# Side-chain swaps in a nanobody against a plasmid stabilization protein

Target, a plasmid stabilization protein from Pseudomonadota: MNYEFLPEAEAEYLEAIRFYQDKQNRLGALLIDDFERAVNLIVQKPETWRMVHPAGVRRIGLSHFPYSVFYRNSAGRILITAFAHHRRRPGYWLSRV

Starting nanobody (VHH): EVQLVESGGGLVQAGGSLRLSCAASGFTVSGKYMTWYRQAPGKEREWVAAISTGGSTNYADSVKGRFTISRDNSKNTVYLQMNSLKPEDTAVYYCNVILRPRGKRYGSYWGQGTQVTVSS

The two are predicted to dock like this:
Amino acid sequence: MNYEFLPEAEAEYLEAIRFYQDKQNRLGALLIDDFERAVNLIVQKPETWRMVHPAGVRRIGLSHFPYSVFYRNSAGRILITAFAHHRRRPGYWLSRV
Amino acid sequence: EVQLVESGGGLVQAGGSLRLSCAASGFTVSGKYMTWYRQAPGKEREWVAAISTGGSTNYADSVKGRFTISRDNSKNTVYLQMNSLKPEDTAVYYCNVILRPRGKRYGSYWGQGTQVTVSS
């Protein structure tokens, strides 16, 4: 296993999948594909993406959907701290750090 | 292997009630994000009801107050109680789970569906 979610971040991801799957089944699958592409990039080079908090939180945007993945690299383990729609208030996830 | 089997559909007169069941195997329903969808002939599939990982429930506006989603962890089953049924509720009803099997990516898994027919 190359990554884990905080519970709050997993809930955000699952709700996003449901939202797009409700519109069309293909959109839910495409969101999952876009997320997995982003996570594979994180796992391969975890220090490449912009740091957005001194506690080591970094951010990568999805290619096709208006979401960003916020994560930390702790001892070689990737912890996803937020799956955030771009319209969410910046830093709403800070209490999770 | 993740499997979902819906049952409990049938023919019912308007105003009647049915309870649909979604029996799960290959995973436990406890703490899973599970959803009911429906698809009428010639129409696109639509979301009906969901139960979140934390147990919160949400409903489509067209079914609020009439349908209830619940789960019974001891039977590894999710239910859809449908009351005050209308002819517009006629559809094939599908159960869905979004989960990450061990060592795999997240996936969306569907049952084969159960037919509900509401006569006027």

The site was largely helical, covering target residues between Glu10 and Glu36, along with the strand residues Tyr3 and Phe5. Hydrophobic side chains such as target Leu14 and Ile17 lay among acidic and polar ones. The nanobody met this surface with CDR1, CDR3 and part of its framework.

Every structure and binding outcome here was computed, and none was measured. Numbering is sequential along each chain, with no antibody scheme, and residues belong to the nanobody unless marked as the target's. Each mutant was compared with the parent sequence, the best design up to that point.

## 1. Tyr106Leu

Tyr106, in CDR3, lay against target Phe5, Tyr13 and Leu14 and hydrogen-bonded to target Glu10. Leucine was predicted to be very harmful, and no reliable binding pose emerged. It is hydrophobic but has neither ring nor hydroxyl, so it probably could not serve this part-aromatic, part-acidic patch.

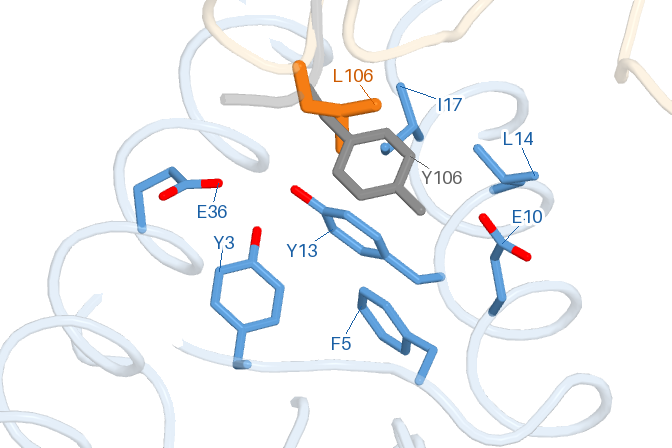
Tyr106Leu overlaid on the parent pose near target Phe5, Glu10 and Tyr13, with the old side chain gray, the new one orange and target residues blue. Only one of the repeated predictions is pictured each time, with dashes for its possible hydrogen bonds; the text goes by what most predictions agree on, which may be fewer bonds.

## 2. Arg105Ile

Arg105, also in CDR3, formed a salt bridge with target Asp33 and rested against target Glu36. The isoleucine mutant was a far poorer predicted binder and could not be placed with confidence. A short hydrocarbon side chain presumably left both acids without a partner.

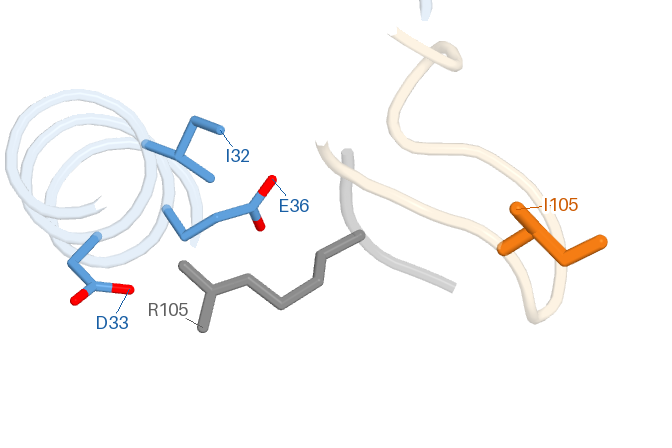
Arg105Ile overlaid on the parent pose near target Asp33 and Glu36.

## 3. Arg105His

Histidine replaced the same arginine beside target Asp33 and Glu36. The calculation strongly disfavored it, again yielding no dependable pose. Although polar, histidine is shorter and mostly uncharged at neutral pH, which likely ruled out the salt bridge.

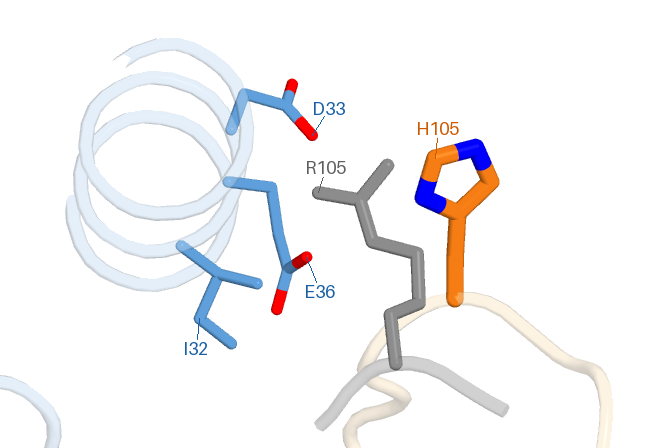
Arg105His overlaid on the parent pose near target Ile32, Asp33 and Glu36.

## 4. Arg105Tyr and Tyr106His

This mutant changed both the arginine paired with target Asp33 and the tyrosine bonded to target Glu10. The modelled interaction became much weaker, and the pose was uncertain. Losing the charge, shortening the aromatic side chain or both could have been responsible.

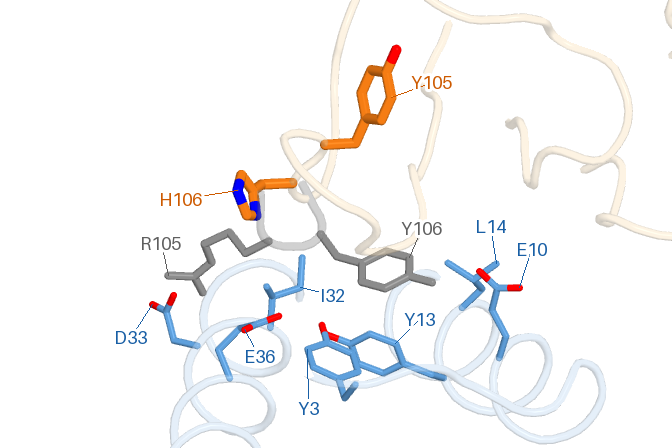
Arg105Tyr and Tyr106His overlaid on the parent pose near target Glu10, Tyr13 and Asp33.

## 5. Ser108Met

Ser108, in CDR3, hydrogen-bonded to target Gln21. Methionine was predicted to be helpful, and the mutant became the parent sequence.

Met108 packed against target Ile17, Gln21, Gly28 and Ala29, while Arg105 gained a hydrogen bond to the backbone of target Ile32. Position 108, Tyr37 and Asn96 all lost their hydrogen bonds to target Gln21. Covering a largely nonpolar patch with a flexible side chain apparently outweighed those losses.

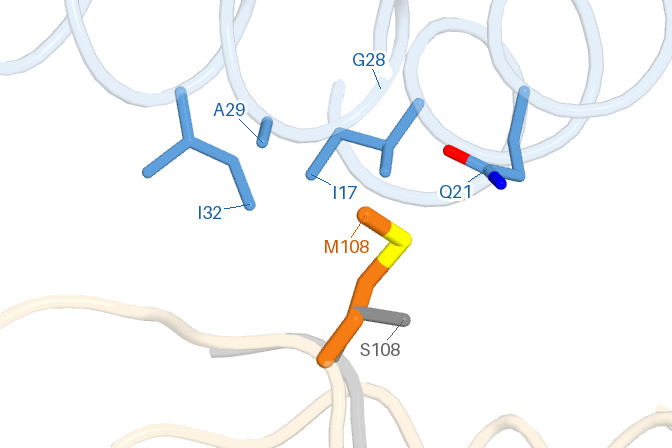
Ser108Met with target Ile17, Gln21, Gly28 and Ala29.

## 6. Tyr33Phe

In CDR1, Tyr33 contacted target Leu14 and Arg18 and hydrogen-bonded to target Glu15 and Arg18. Removing its hydroxyl was predicted to be harmless but no improvement, so the parent was kept. Phe33 still touched all these residues, though its hydrogen bonds were gone, as was that from Arg105 to target Ile32. The hydroxyl seemed to contribute little.

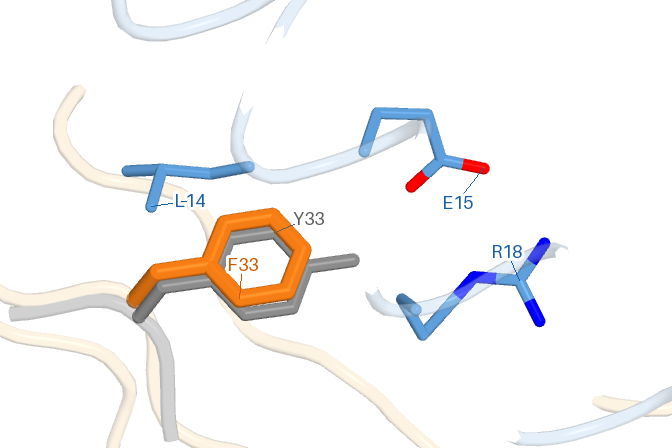
Tyr33Phe with target Leu14, Glu15 and Arg18.

## 7. Tyr33Ala and Gly107Leu

Tyr33 covered target Leu14 and Arg18, whereas Gly107, in CDR3, only grazed target Ile32. The double mutant was a poorer predicted binder.

Ala33 scarcely reached target Arg18, and Leu107 made no consistent contact. Tyr37 gained a hydrogen bond to target Asp22, but Trp47, Arg100 and Arg105 each lost interactions. Lost packing at position 33 was a plausible cause, although replacing the flexible glycine may also have strained the loop.

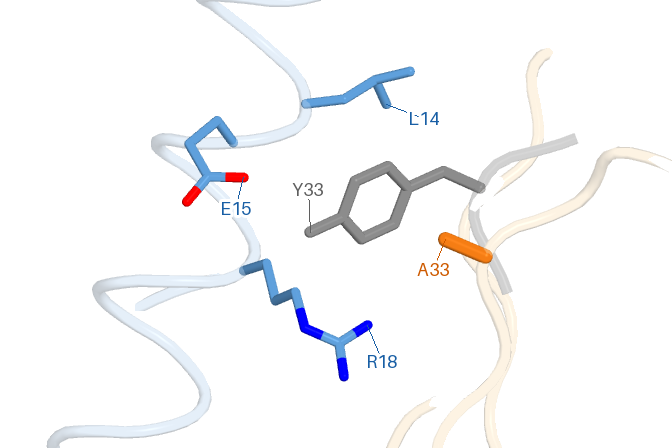
Tyr33Ala with target Leu14, Glu15 and Arg18.

## 8. Gly103Arg

Gly103, in CDR3, had no regular contact with the target. With arginine there, the modelled interaction was essentially unchanged, and the swap was not kept. Arg103 formed a salt bridge with target Glu4, but Arg105 lost its packing against target Asp33 and its bond to target Ile32. Gain and loss may have cancelled.

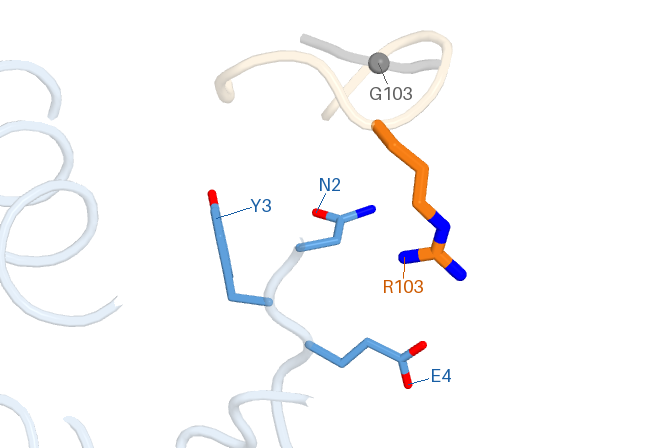
Gly103Arg with target Asn2, Tyr3 and Glu4.

## 9. Arg105Phe

In this parent, Arg105 engaged target Asp33, Glu36 and the backbone of target Ile32. Phenylalanine was heavily disfavored by the calculation. The ring retained only the contact with target Glu36, suggesting that bulk could not replace arginine's charge and hydrogen bonding.

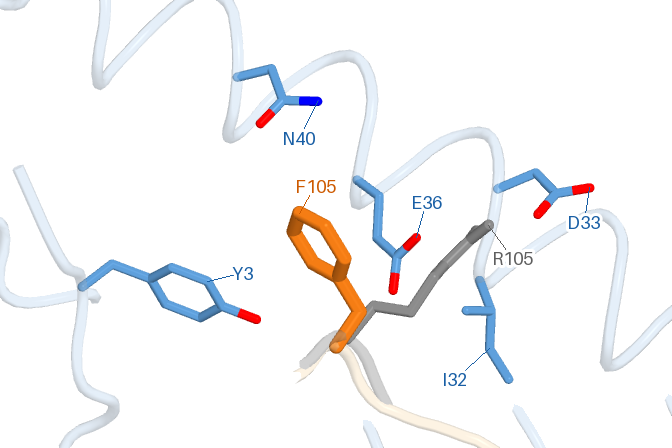
Arg105Phe with target Ile32, Asp33 and Glu36.

## 10. Ile98Val

Ile98, in CDR3, sat against target Leu14 and Ile17. The valine mutant was a better predicted binder and took over as the parent sequence.

Val98 kept both contacts, and the changes appeared nearby. Tyr106 gained packing against target Tyr3 and a backbone hydrogen bond to target Glu36. Met108 exchanged target Ile17 and Ala29 for target Ile32, to which Arg105 lost its bond. Trimming a methyl group may have let the loop settle more closely.

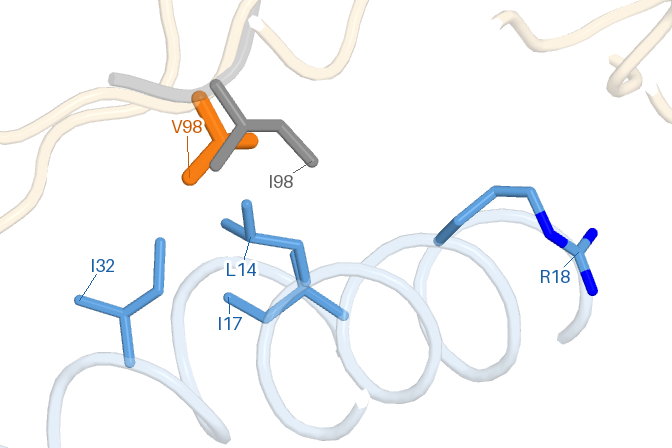
Ile98Val with target Leu14, Ile17 and Ile32.

## 11. Thr35Ser and Tyr106Leu

Thr35, in CDR1, just brushed target Arg18, while Tyr106 contacted target Tyr3, Phe5, Tyr13, Glu10 and Glu36. Together the swaps were predicted to be severely harmful, leaving no trustworthy pose. Tyr106Leu alone had done the same in an earlier parent, making it the likelier cause.

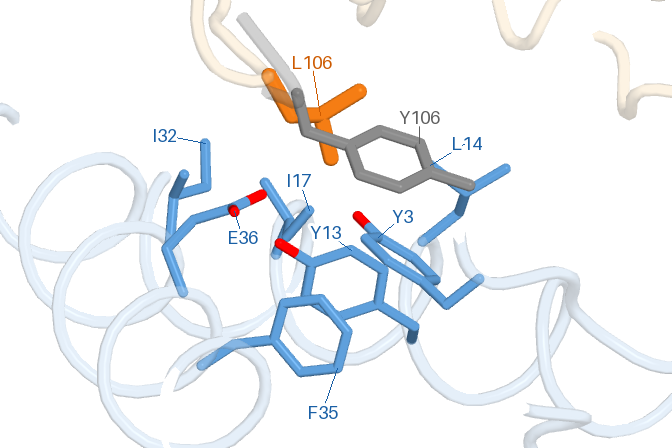
Tyr106Leu with target Tyr3, Tyr13, Phe35 and Glu36.

## 12. Tyr33Lys and Thr35Asn

Tyr33 lay over target Leu14, Glu15 and Arg18 and hydrogen-bonded to the glutamate, while Thr35 had only its marginal contact with target Arg18. The modelled interaction grew stronger, and both swaps entered the parent sequence.

Lys33 still packed against target Leu14 and Arg18 and formed a salt bridge with target Glu15, despite the arginine's nearby positive charge. Asn35 remained marginal, and framework Glu44 gained packing and a hydrogen bond to the backbone of target Asn25. Lysine's hydrocarbon stem and charged tip plausibly suited this patch, but neither swap was tested alone.

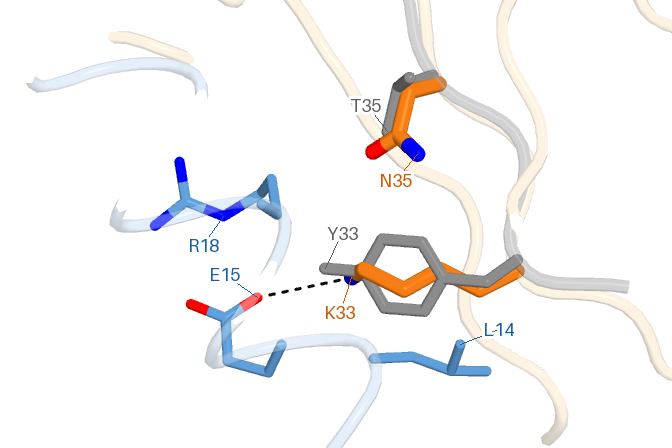
Tyr33Lys and Thr35Asn with target Leu14, Glu15 and Arg18.

## 13. Lys33Trp

Tryptophan replaced the lysine that paired with target Glu15 and touched target Leu14 and Arg18. The calculation disfavored this swap. Trp33 packed against target Ala11, Leu14 and Glu15 without a salt bridge, and Glu44 and Arg45 lost their hold on target Asn25. The larger ring apparently did not compensate for the missing charge.

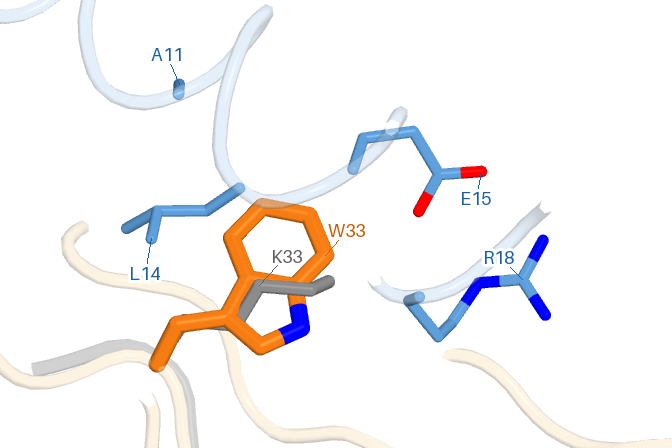
Lys33Trp with target Ala11, Leu14, Glu15 and Arg18.

## 14. Arg105Lys

This swap retained the positive charge at the residue facing target Asp33 and Glu36. The mutant was a much poorer predicted binder.

Lys105 touched target Glu36 but made no salt bridge with target Asp33. Glu44 also lost its bond to target Asn25, and Tyr106 its contact with target Phe35. Arginine's longer reach and broad guanidinium group therefore seemed to matter beyond charge alone.

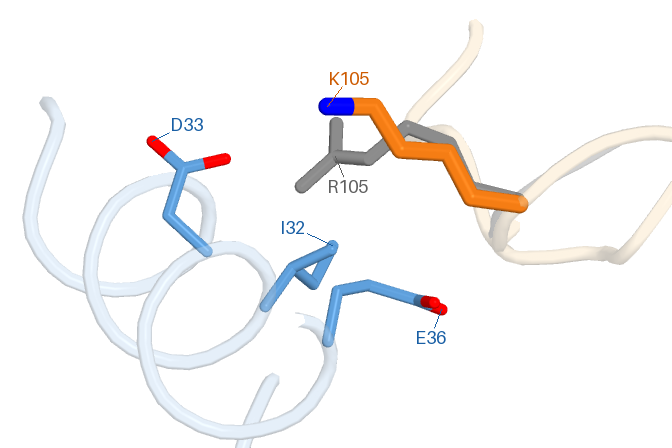
Arg105Lys with target Ile32, Asp33 and Glu36.

## 15. Asn35Glu and Met108Asn

Asn35 lay at the edge of target Arg18, and Met108 covered target Gln21, Gly28 and Ile32. The modelled interaction weakened sharply, with no credible pose. A short amide probably suited the nonpolar patch poorly, but the new acid at position 35 could also have contributed.

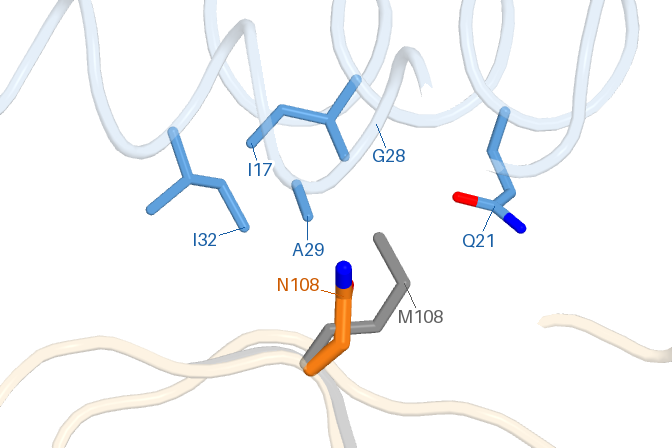
Met108Asn overlaid on the parent pose near target Gln21, Gly28 and Ile32.

## 16. Arg100Trp

Arg100, in CDR3, rested against target Tyr3 and hydrogen-bonded to its backbone. Tryptophan was predicted to be highly harmful, and the binding pose was unresolved. The rigid indole probably could not reproduce arginine's reach to the strand backbone.

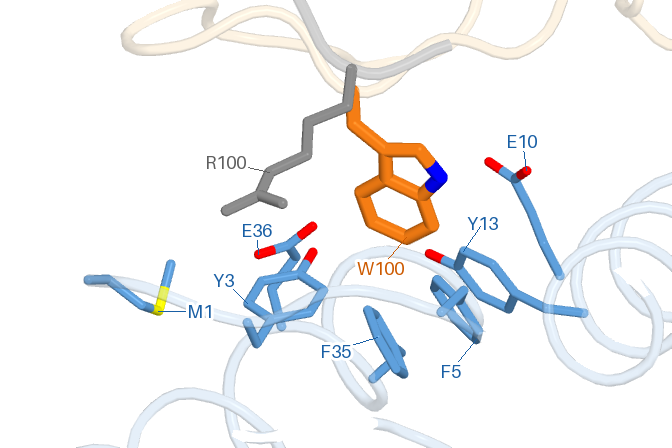
Arg100Trp overlaid on the parent pose near target Tyr3, Phe5 and Glu10.

## 17. Arg100Gly and Arg105Ile

These swaps removed the arginines contacting target Tyr3 and target Asp33. The pair was strongly disfavored by the calculation and gave no reliable pose. Arg105Ile had been very damaging by itself, so the result said little about glycine at position 100.

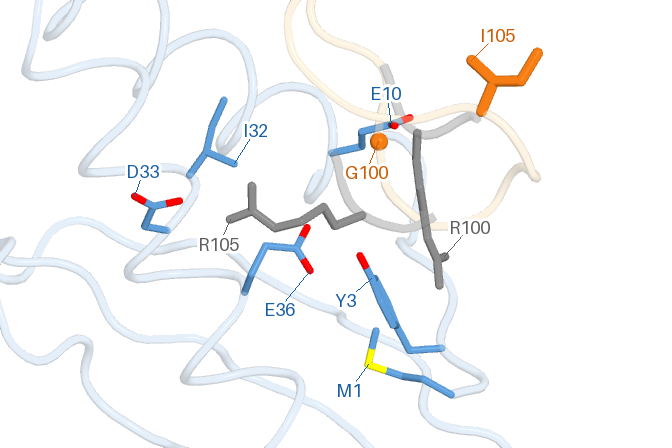
Arg100Gly and Arg105Ile overlaid on the parent pose near target Tyr3, Asp33 and Glu36.

## 18. Met108Tyr

Tyrosine took the place of the methionine lying against target Gln21, Gly28 and Ile32. The result was a far poorer predicted binder whose placement was uncertain. A patch that accommodated a slim, flexible chain may have lacked room for a rigid ring.

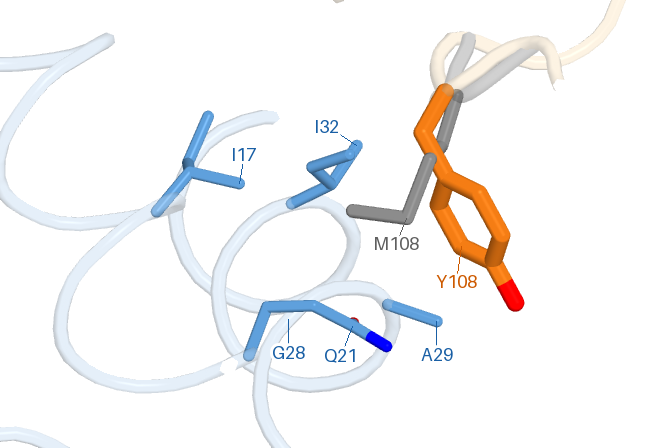
Met108Tyr overlaid on the parent pose near target Gln21, Gly28 and Ile32.

## 19. Asn35Gly and Arg105Lys

Asn35 made slight contact with target Arg18, and Arg105 engaged target Asp33 and Glu36. The modelled interaction became far weaker.

The nanobody shifted, and Glu44 and Arg45 lost contact with target Asn25. Gly35 touched nothing consistently, while Lys105 again lacked the salt bridge. Given its effect alone, Arg105Lys was probably enough to explain the decline.

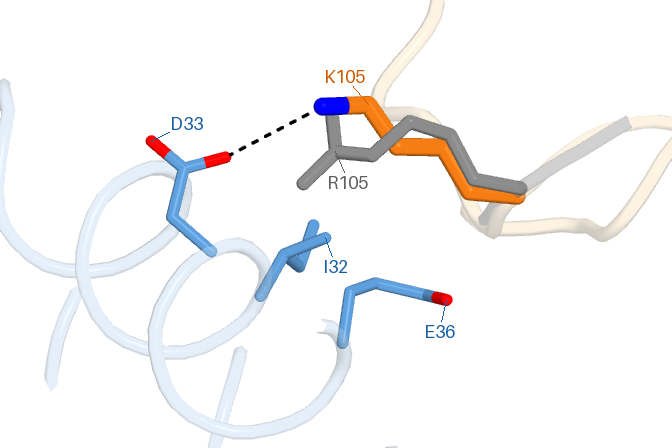
Arg105Lys with target Ile32, Asp33 and Glu36.

## Best design and the target's preferences

The best design was mutant 12, which carried Tyr33Lys, Thr35Asn, Ile98Val and Ser108Met. It was a far better predicted binder than the starting nanobody, and its interface was modelled with confidence.

Final sequence: EVQLVESGGGLVQAGGSLRLSCAASGFTVSGKKMNWYRQAPGKEREWVAAISTGGSTNYADSVKGRFTISRDNSKNTVYLQMNSLKPEDTAVYYCNVVLRPRGKRYGMYWGQGTQVTVSS

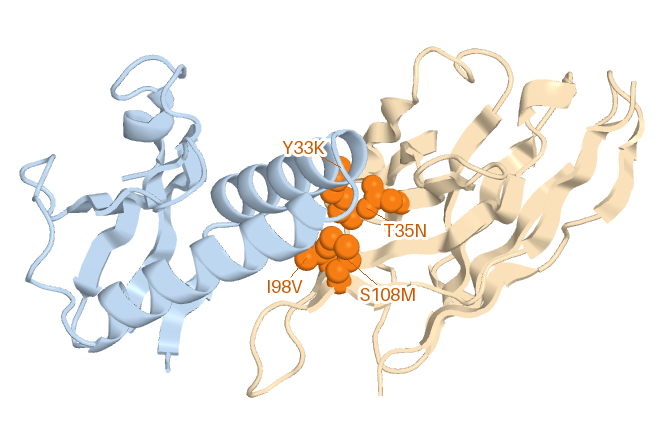
The whole final complex, with the target pale blue, the nanobody pale orange and side chains that differ from the start as orange spheres.

The predictions favored keeping three CDR3 residues: Arg100 against the backbone of target Tyr3, Arg105 paired with target Asp33, and Tyr106 among target Phe5, Tyr13 and Phe35 with a hydrogen bond to target Glu10. Every mutant that altered one of them fared much worse, even with lysine at 105.

Around these anchors, the calculation preferred modest hydrophobic side chains: valine at 98 against target Leu14 and Ile17, and flexible methionine at 108 over target Gly28 and Ile32. At 33 it favored lysine, alongside Asn35, packing on target Leu14 and pairing with target Glu15. Framework Tyr37, Glu44, Arg45, Trp47 and Trp110 completed the interface around target Gln21, Asp22 and Asn25, but were never varied.

The predictions argued against bulky rings in place of Lys33, Arg100 or Met108 and, less firmly because they came in paired swaps, against alanine at 33 and asparagine at 108. An extra salt bridge from position 103 brought no predicted gain.